Designing a minibinder against an ArsR family regulator

The target, a bacterial transcriptional regulator of the ArsR family: MTATQALDNTMMALADPTRRAILQKLGLGEARVTELAAPFDMSLNAVSKHIRVLERAKLVKRRRAGREHFLTLNPKPLDAAAFWIDTQRALWNRRLDKLERALLEDDED

The starting design, a helical minibinder of 93 residues: SAEEIEEEVEEQAERLERLFERALKIIARRYARSGSRRSYRKAERLLERVEELVRSFFDWVSILSAVFGINFDDVFELFRELLEKLREIREER

Predicted starting complex, target first:
């Protein structure tokens, strides 16, 4: 736990364009670590640091087959983050509605 | 999607700005009513409510900017201006 800690880890992991690109690639299917590193202008070590952040957030799963390391997307933390974001978006519309109603009541007074 | 979120935030920012301007007019009217402790307190409560909403919206948009990589500099500048208007009203009171 907690659900709050897990969400924090997910949001921190998503707050980087390289990590979002890695997740997009994995959304298309399982990939080798070397395949993920190839399109970036950065060292394998630097890409591995990003992958470790994603693993800590449980956004990716790793399996080893011989010398190869394969990564797959774990969608559960993404689903939780999306739900939380949608909830907050709805909350903001309600907050604005509430303010508008309060202003209308005050103005009529 | 990021595009949908960007559009929604821009719409909410515009709506909050319009509500903010209406709230400022009500606050100013309430403060201008001499000798009314009730009117003064209503103005203070509305000012506090509006400030909290602006600051909270700023924080929310900051989270979305970081997570989705969307540039919300226009929104941030708008809200800095709104907060400055609130500060000026407080200093005059």
């Amino acid at each position: 736990m907690t659900a709050t800690q897990a969400l924090d880890n997910t949001m921190m992991a998503l707050a980087d364009p390289t990590r979002r690109a890695i997740l997009q690639k994995l959304g298309l299917g399982e990939a080798r670590v070397t395949e993920l590193a190839a399109p970036f202008d950065m060292s394998l070590n630097a890409v591995s640091k990003h992958i470790r952040v994603l693993e800590r957030a449980k956004l990716v799963k790793r399996r080893r087959a011989g010398r190869e390391h394969f990564l797959t997307l774990n969608p559960k933390p993404l689903d939780a983050a999306a739900f939380w974001i949608d909830t907050q978006r709805a909350l903001w519309n309600r907050r604005l509605d509430k303010l508008e109603r309060a202003l209308l009541e005050d103005d009529e007074d | 999607s990021a595009e949908e979120i960007e559009e929604e935030v821009e719409e909410q920012a515009e709506r909050l700005e319009r509500l903010f301007e209406r709230a400022l007019k009500i606050i100013a009217r309430r403060y201008a009513r001499s000798g009314s402790r009730r009117s003064y307190r209503k103005a203070e409560r509305l000012l506090e409510r509006v400030e909290e909403l602006v600051r909270s919206f700023f924080d929310w948009v900051s989270i979305l900017s970081a997570v989705f990589g969307i540039n919300f500099d226009d929104v941030f500048e708008l809200f800095r201006e709104l907060l400055e208007k609130l500060r000026e009203i407080r200093e005059e009171r």

The site lay mainly along a helical stretch of the target from W84 to D106. It offered hydrophobic side chains such as W92, L96, L99 and L103, flanked by R89 and several acidic residues, with L14 and R20 nearby. The binder met it with its first two helices. All structures and binding outcomes here were computed, not measured. Each variant added binder substitutions to the working design, meaning the best one so far, and was compared with it.

The first variant combined L16I, F57I and V67W, and appeared highly unfavorable to predicted binding. In the starting design, these positions touched the target's L96, W92 and L14, respectively. The variant could not be docked reliably. Tryptophan may have been too bulky for position 67, though that substitution was never tested alone.

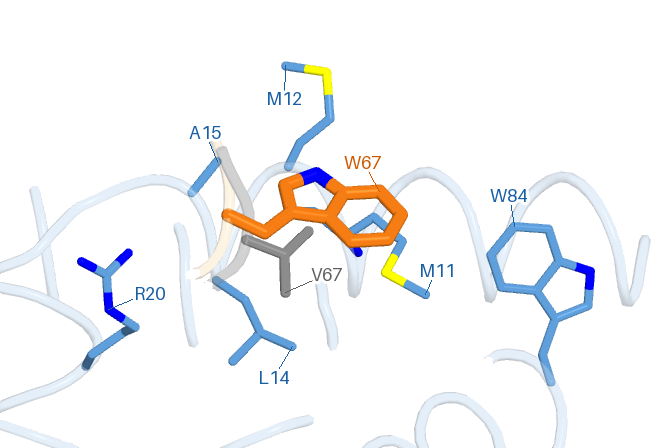
V67W near the target's L14, A15 and R20, with the variant laid onto the earlier pose, the old side chain gray, the new one orange and target residues blue. The close-ups each come from a single predicted structure, whose polar contacts are dashed; the text follows the consensus of the predictions, so the two can differ.

For L16Q, R22Y, R29V and L53Y, predicted affinity declined steeply. No dependable pose emerged. Both arginines had formed salt bridges with the target's D107, while the leucines had covered its hydrophobic stretch from W92 to L99, so charge pairing and nonpolar fit may both have suffered.

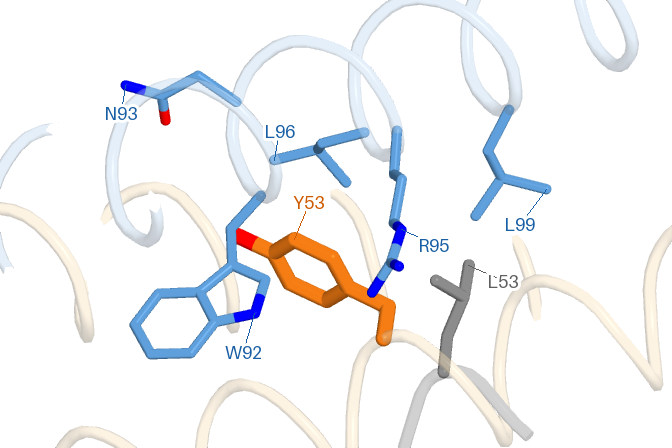
L53Y beside the target's W92, R95, L96 and L99.

Calculations indicated that R15Q, I26R, S34P and F57Y disfavored complex formation. The pose was again uncertain. Glutamine could not reproduce R15's salt bridges to the target's D97 and E100, and arginine put a charge where I26 had met the target's L103. Binder position 57 faced the target's W92, while 34 lay in a loop without lasting contact.

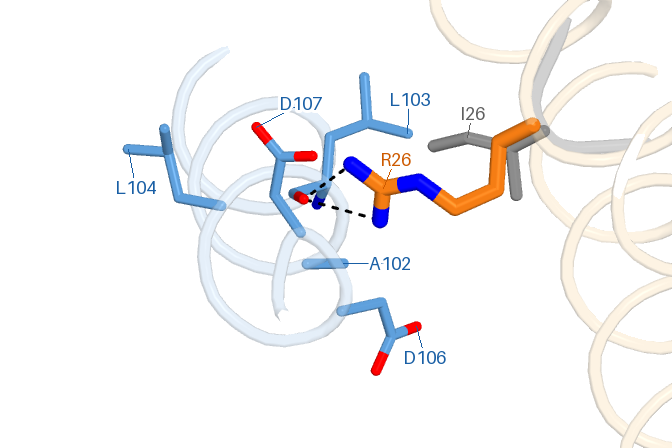
I26R near the target's L103, D106 and D107.

With E8D, R49W, E52S and W60F, the modelled hold on the target tightened. In the second helix, R49 had only grazed the target, whereas W49 lay against K98, L99 and A102, plausibly because a broad ring covers nonpolar surface better. F60 kept the old tryptophan's contacts with the target's W84, Q88, R89 and W92, giving up I85, which the binder's L64 now reached. D8 preserved the salt bridge to the target's R89, and position 52 made no lasting contact. Credit could not be divided, and all four were carried forward.

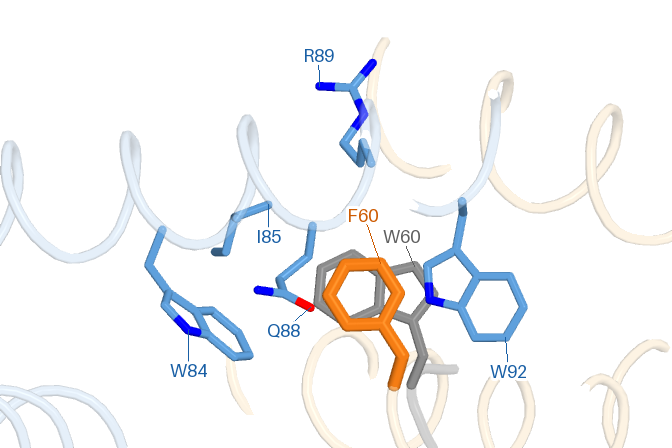
W60F among the target's W84, I85, Q88, R89 and W92.

Introducing R15Y, S56N, F57I and A66V loosened predicted binding. Y15 hydrogen-bonded to the target's D97 and E100, but neutral tyrosine could not pair with their charges as arginine had. I57 still touched the target's W92 while N56 did not, and V66 lost the backbone hydrogen bond to its R20. Any of these losses could have mattered.

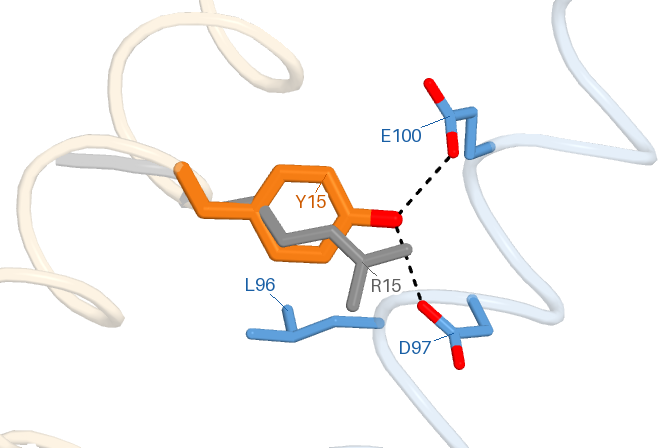
R15Y with the target's L96, D97 and E100, the old binder laid onto the new pose.

The variant carrying I5V, L19M, W49F and L53S had far weaker predicted binding than the working design. Its placement was unreliable. I5 had touched the target's R89, and the other three residues all converged on its L99. Shrinking W49 and swapping L53 for a small polar serine probably left that patch poorly covered.

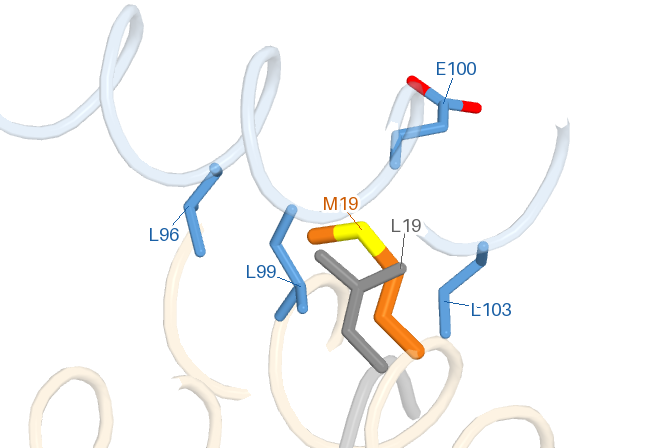
L19M facing the target's L96, L99, E100 and L103.

Together, D8A, L19F, L53E and F60L seemed very unfavorable to modelled binding. There was no trustworthy pose to inspect. Alanine removed the charge that paired with the target's R89, glutamate brought one to its hydrophobic W92 and L99, and positions 19 and 60 changed shape in the middle of the interface.

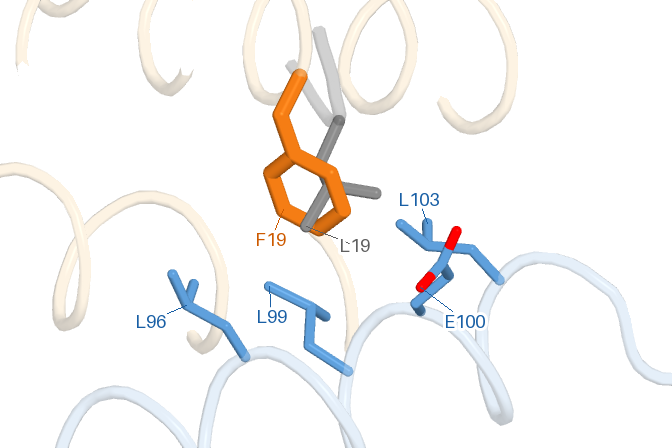
L19F facing the target's L96, L99, E100 and L103.

For A28E and S56G, predicted affinity improved. The contacts did not explain why. Position 28, in the first helix, had no lasting target contact either way, and G56 only brushed the target's W92, which serine had rested against. Both substitutions joined the working design.

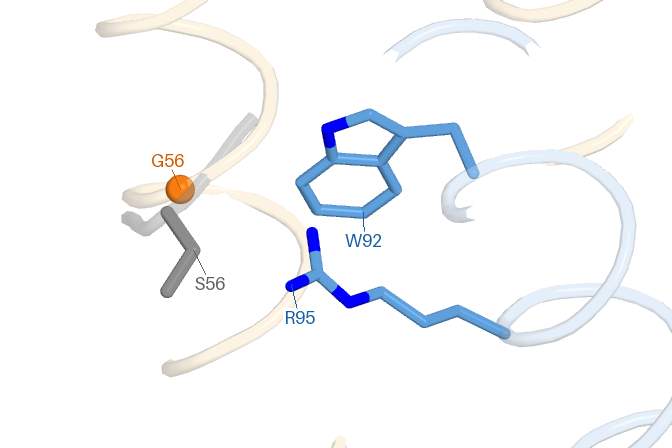
S56G next to the target's W92 and R95.

In the calculations, A2V, R22T and F68L favored complex formation. R22, which by then paired with the target's E100, gave way to a threonine nestled against its L103. L68 kept the contact with the target's I85, neighboring V67 gained one with its M11, and position 2 stayed clear. Closer nonpolar fit may have outweighed the lost salt bridge. All three were kept.

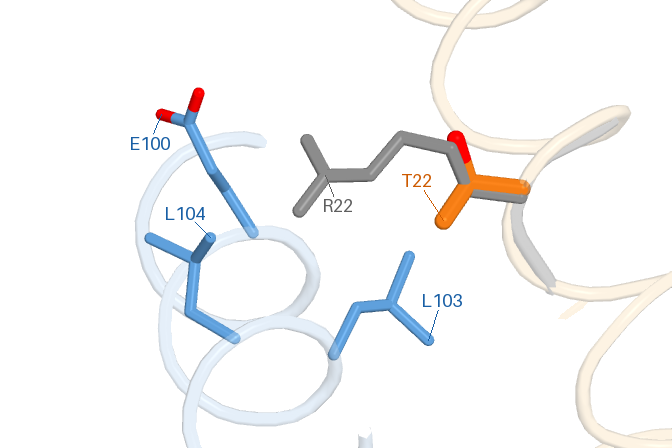
R22T near the target's E100, L103 and L104.

S36D, K42R and E84R left the modelled hold about the same. R42, in the second helix, gained salt bridges to the target's D106 and D109, while binder positions 36 and 84 stayed out of contact. Charge pairs at an exposed edge compete with water, which may explain the small return. The working design stood.

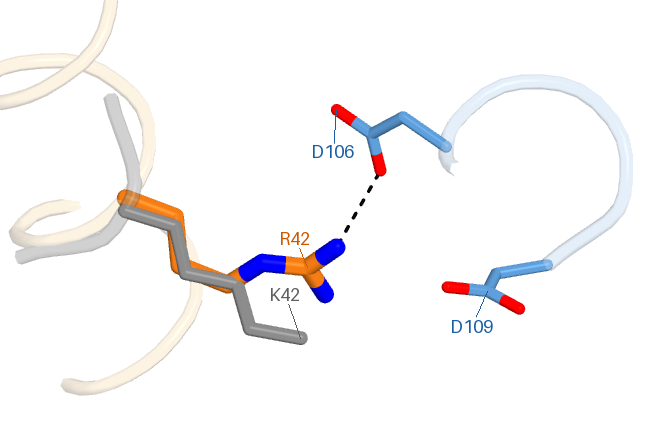
K42R with the target's D106 and D109.

Adding Q12W, L19M and G69Y made predicted binding much looser. Contacts actually spread: W12 lay across the target's R89, W92, N93 and L96, Y69 reached from a loop to its P17 and R20, and M19 kept leucine's partners. However, Q12's hydrogen bond to the target's R89 backbone disappeared, and the binder's D8 and F60 no longer nestled against R89. The added bulk may have disturbed the fit there.

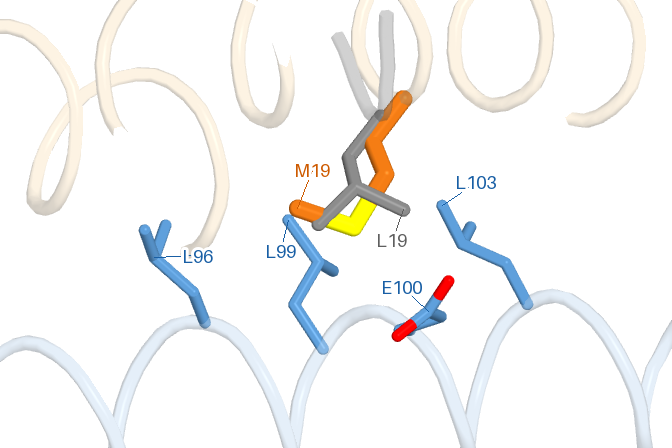
L19M alongside the target's L96, L99, E100 and L103.

The E14A and K42R variant was computed to bind on par with the working design, and was not adopted. Binder position 14 made no lasting contact, and this time R42 merely skimmed the target's D106 and D109, suggesting that its earlier salt bridges were easily lost.

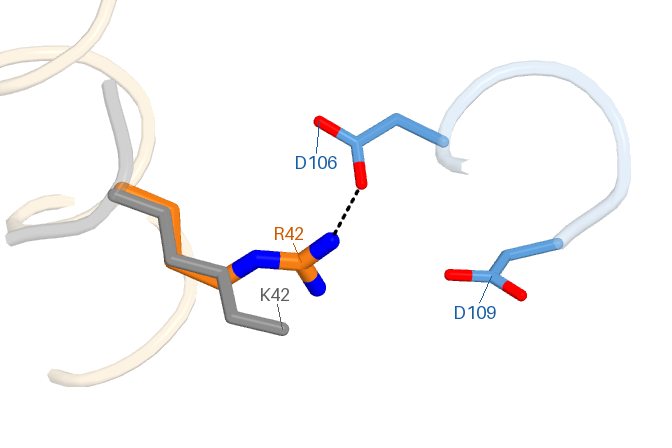
K42R near the target's D106 and D109.

As a group, E4F, L16I, R29H and L53I appeared inconsequential for predicted binding. F4 settled against the target's R89 as the binder's I5 left it. I16 still met the target's L96, and I53 kept W92 while trading R95 and L99 for L96, so isoleucine seemed an adequate hydrophobic stand-in. H29 lost the salt bridge to the target's D107. None was carried forward.

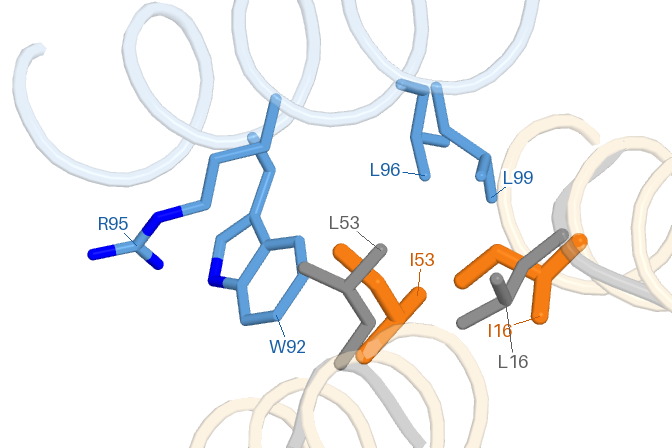
L53I and L16I against the target's W92, R95, L96 and L99.

With I26V, R29Y and F57M, predicted affinity showed no real departure from the working design. V26 still touched the target's L103 but not D106, and flexible M57 reached both its W92 and L96. Y29 gave up the salt bridge to the target's D107, perhaps offset by a new one between the binder's K42 and the target's D109. These were also left behind.

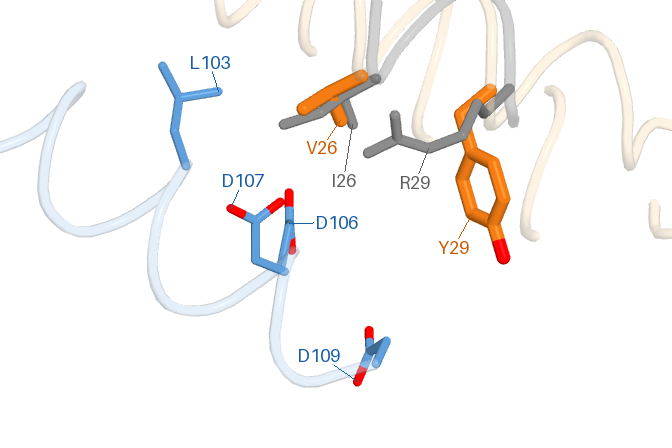
I26V and R29Y near the target's L103, D106, D107 and D109.

Calculations indicated that F57V and F60M strongly disfavored complex formation. Both new residues touched the target's W92, but M60 no longer reached its W84, Q88 or R89, and the binder's Q12 lost its hydrogen bonds. The ring at 60 probably helped seat both helices, although the smaller residue at 57 may have contributed to the decline.

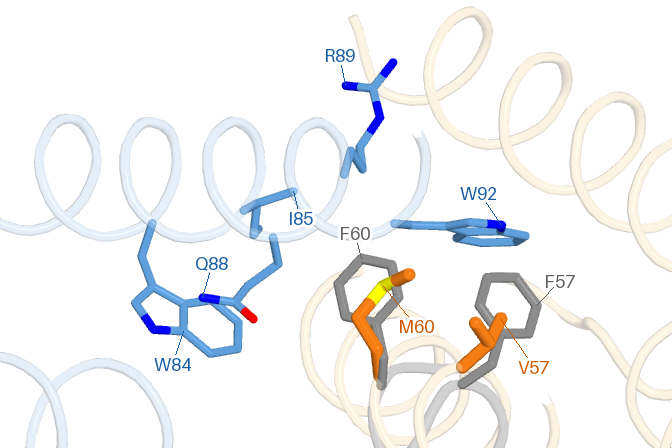
F60M and F57V by the target's W84, I85, Q88, R89 and W92.

Under L53T, F60T, A66L and L68F, the modelled hold became far looser. T53 retained only the target's W92, and T60 scarcely reached its Q88. L66 met the target's A15 but lost the backbone hydrogen bond to R20, while F68 still touched I85. The short, polar threonines likely left the central hydrophobic surface underfilled.

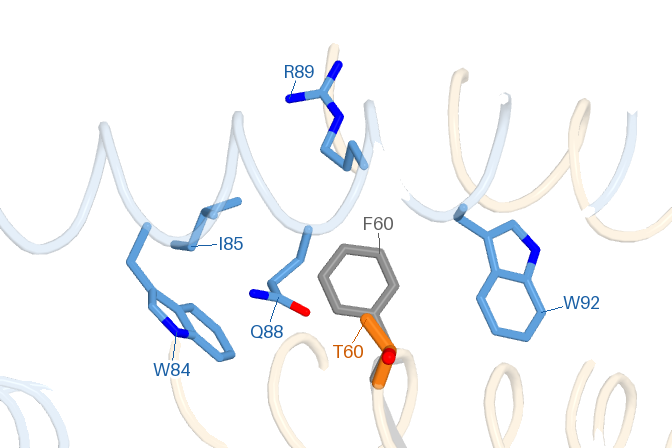
F60T by the target's W84, I85, Q88, R89 and W92.

The best design overall carried A2V, E8D, R22T, A28E, R49W, E52S, S56G, W60F and F68L. It had a confidently modelled interface and was predicted to bind far better than the start.

Its sequence: SVEEIEEDVEEQAERLERLFETALKIIERRYARSGSRRSYRKAERLLEWVESLVRGFFDFVSILSAVLGINFDDVFELFRELLEKLREIREER

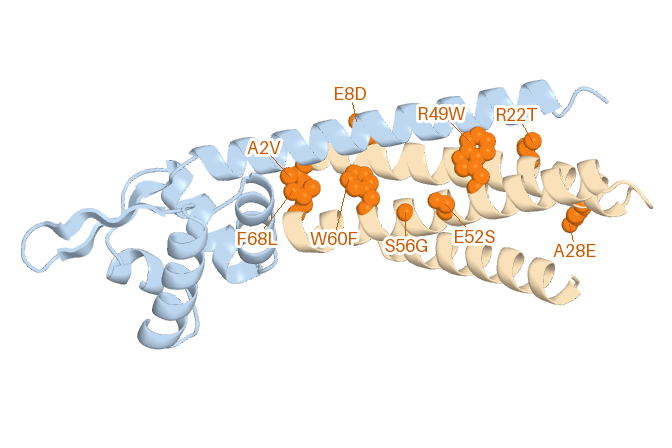
The final complex, with the target pale blue, the binder pale orange and side chains that differ from the start as orange spheres.

The predictions favor continuous hydrophobic cover over the target's W92, L96, L99 and L103. In the binder, that meant leucine at 19, leucine or isoleucine at 16 and 53, phenylalanine or methionine at 57, tryptophan at 49 and compact side chains at 22 and 26. An aromatic ring at 60 spanned the target's W84 to W92, with V67 and L68 covering its M11, L14 and I85.

Around that core, they favor an acid at binder position 8 for the target's R89, glutamine at 12 for the R89 backbone and N93, and arginine at 15 for D97 and E100. Edge salt bridges from binder positions 29 and 42 seemed to matter less. Since substitutions always came in groups, the cautions are inferences: avoid polar residues at 53, nonaromatic ones at 60, replacing L19, and extra bulk at 12, 66 or 67.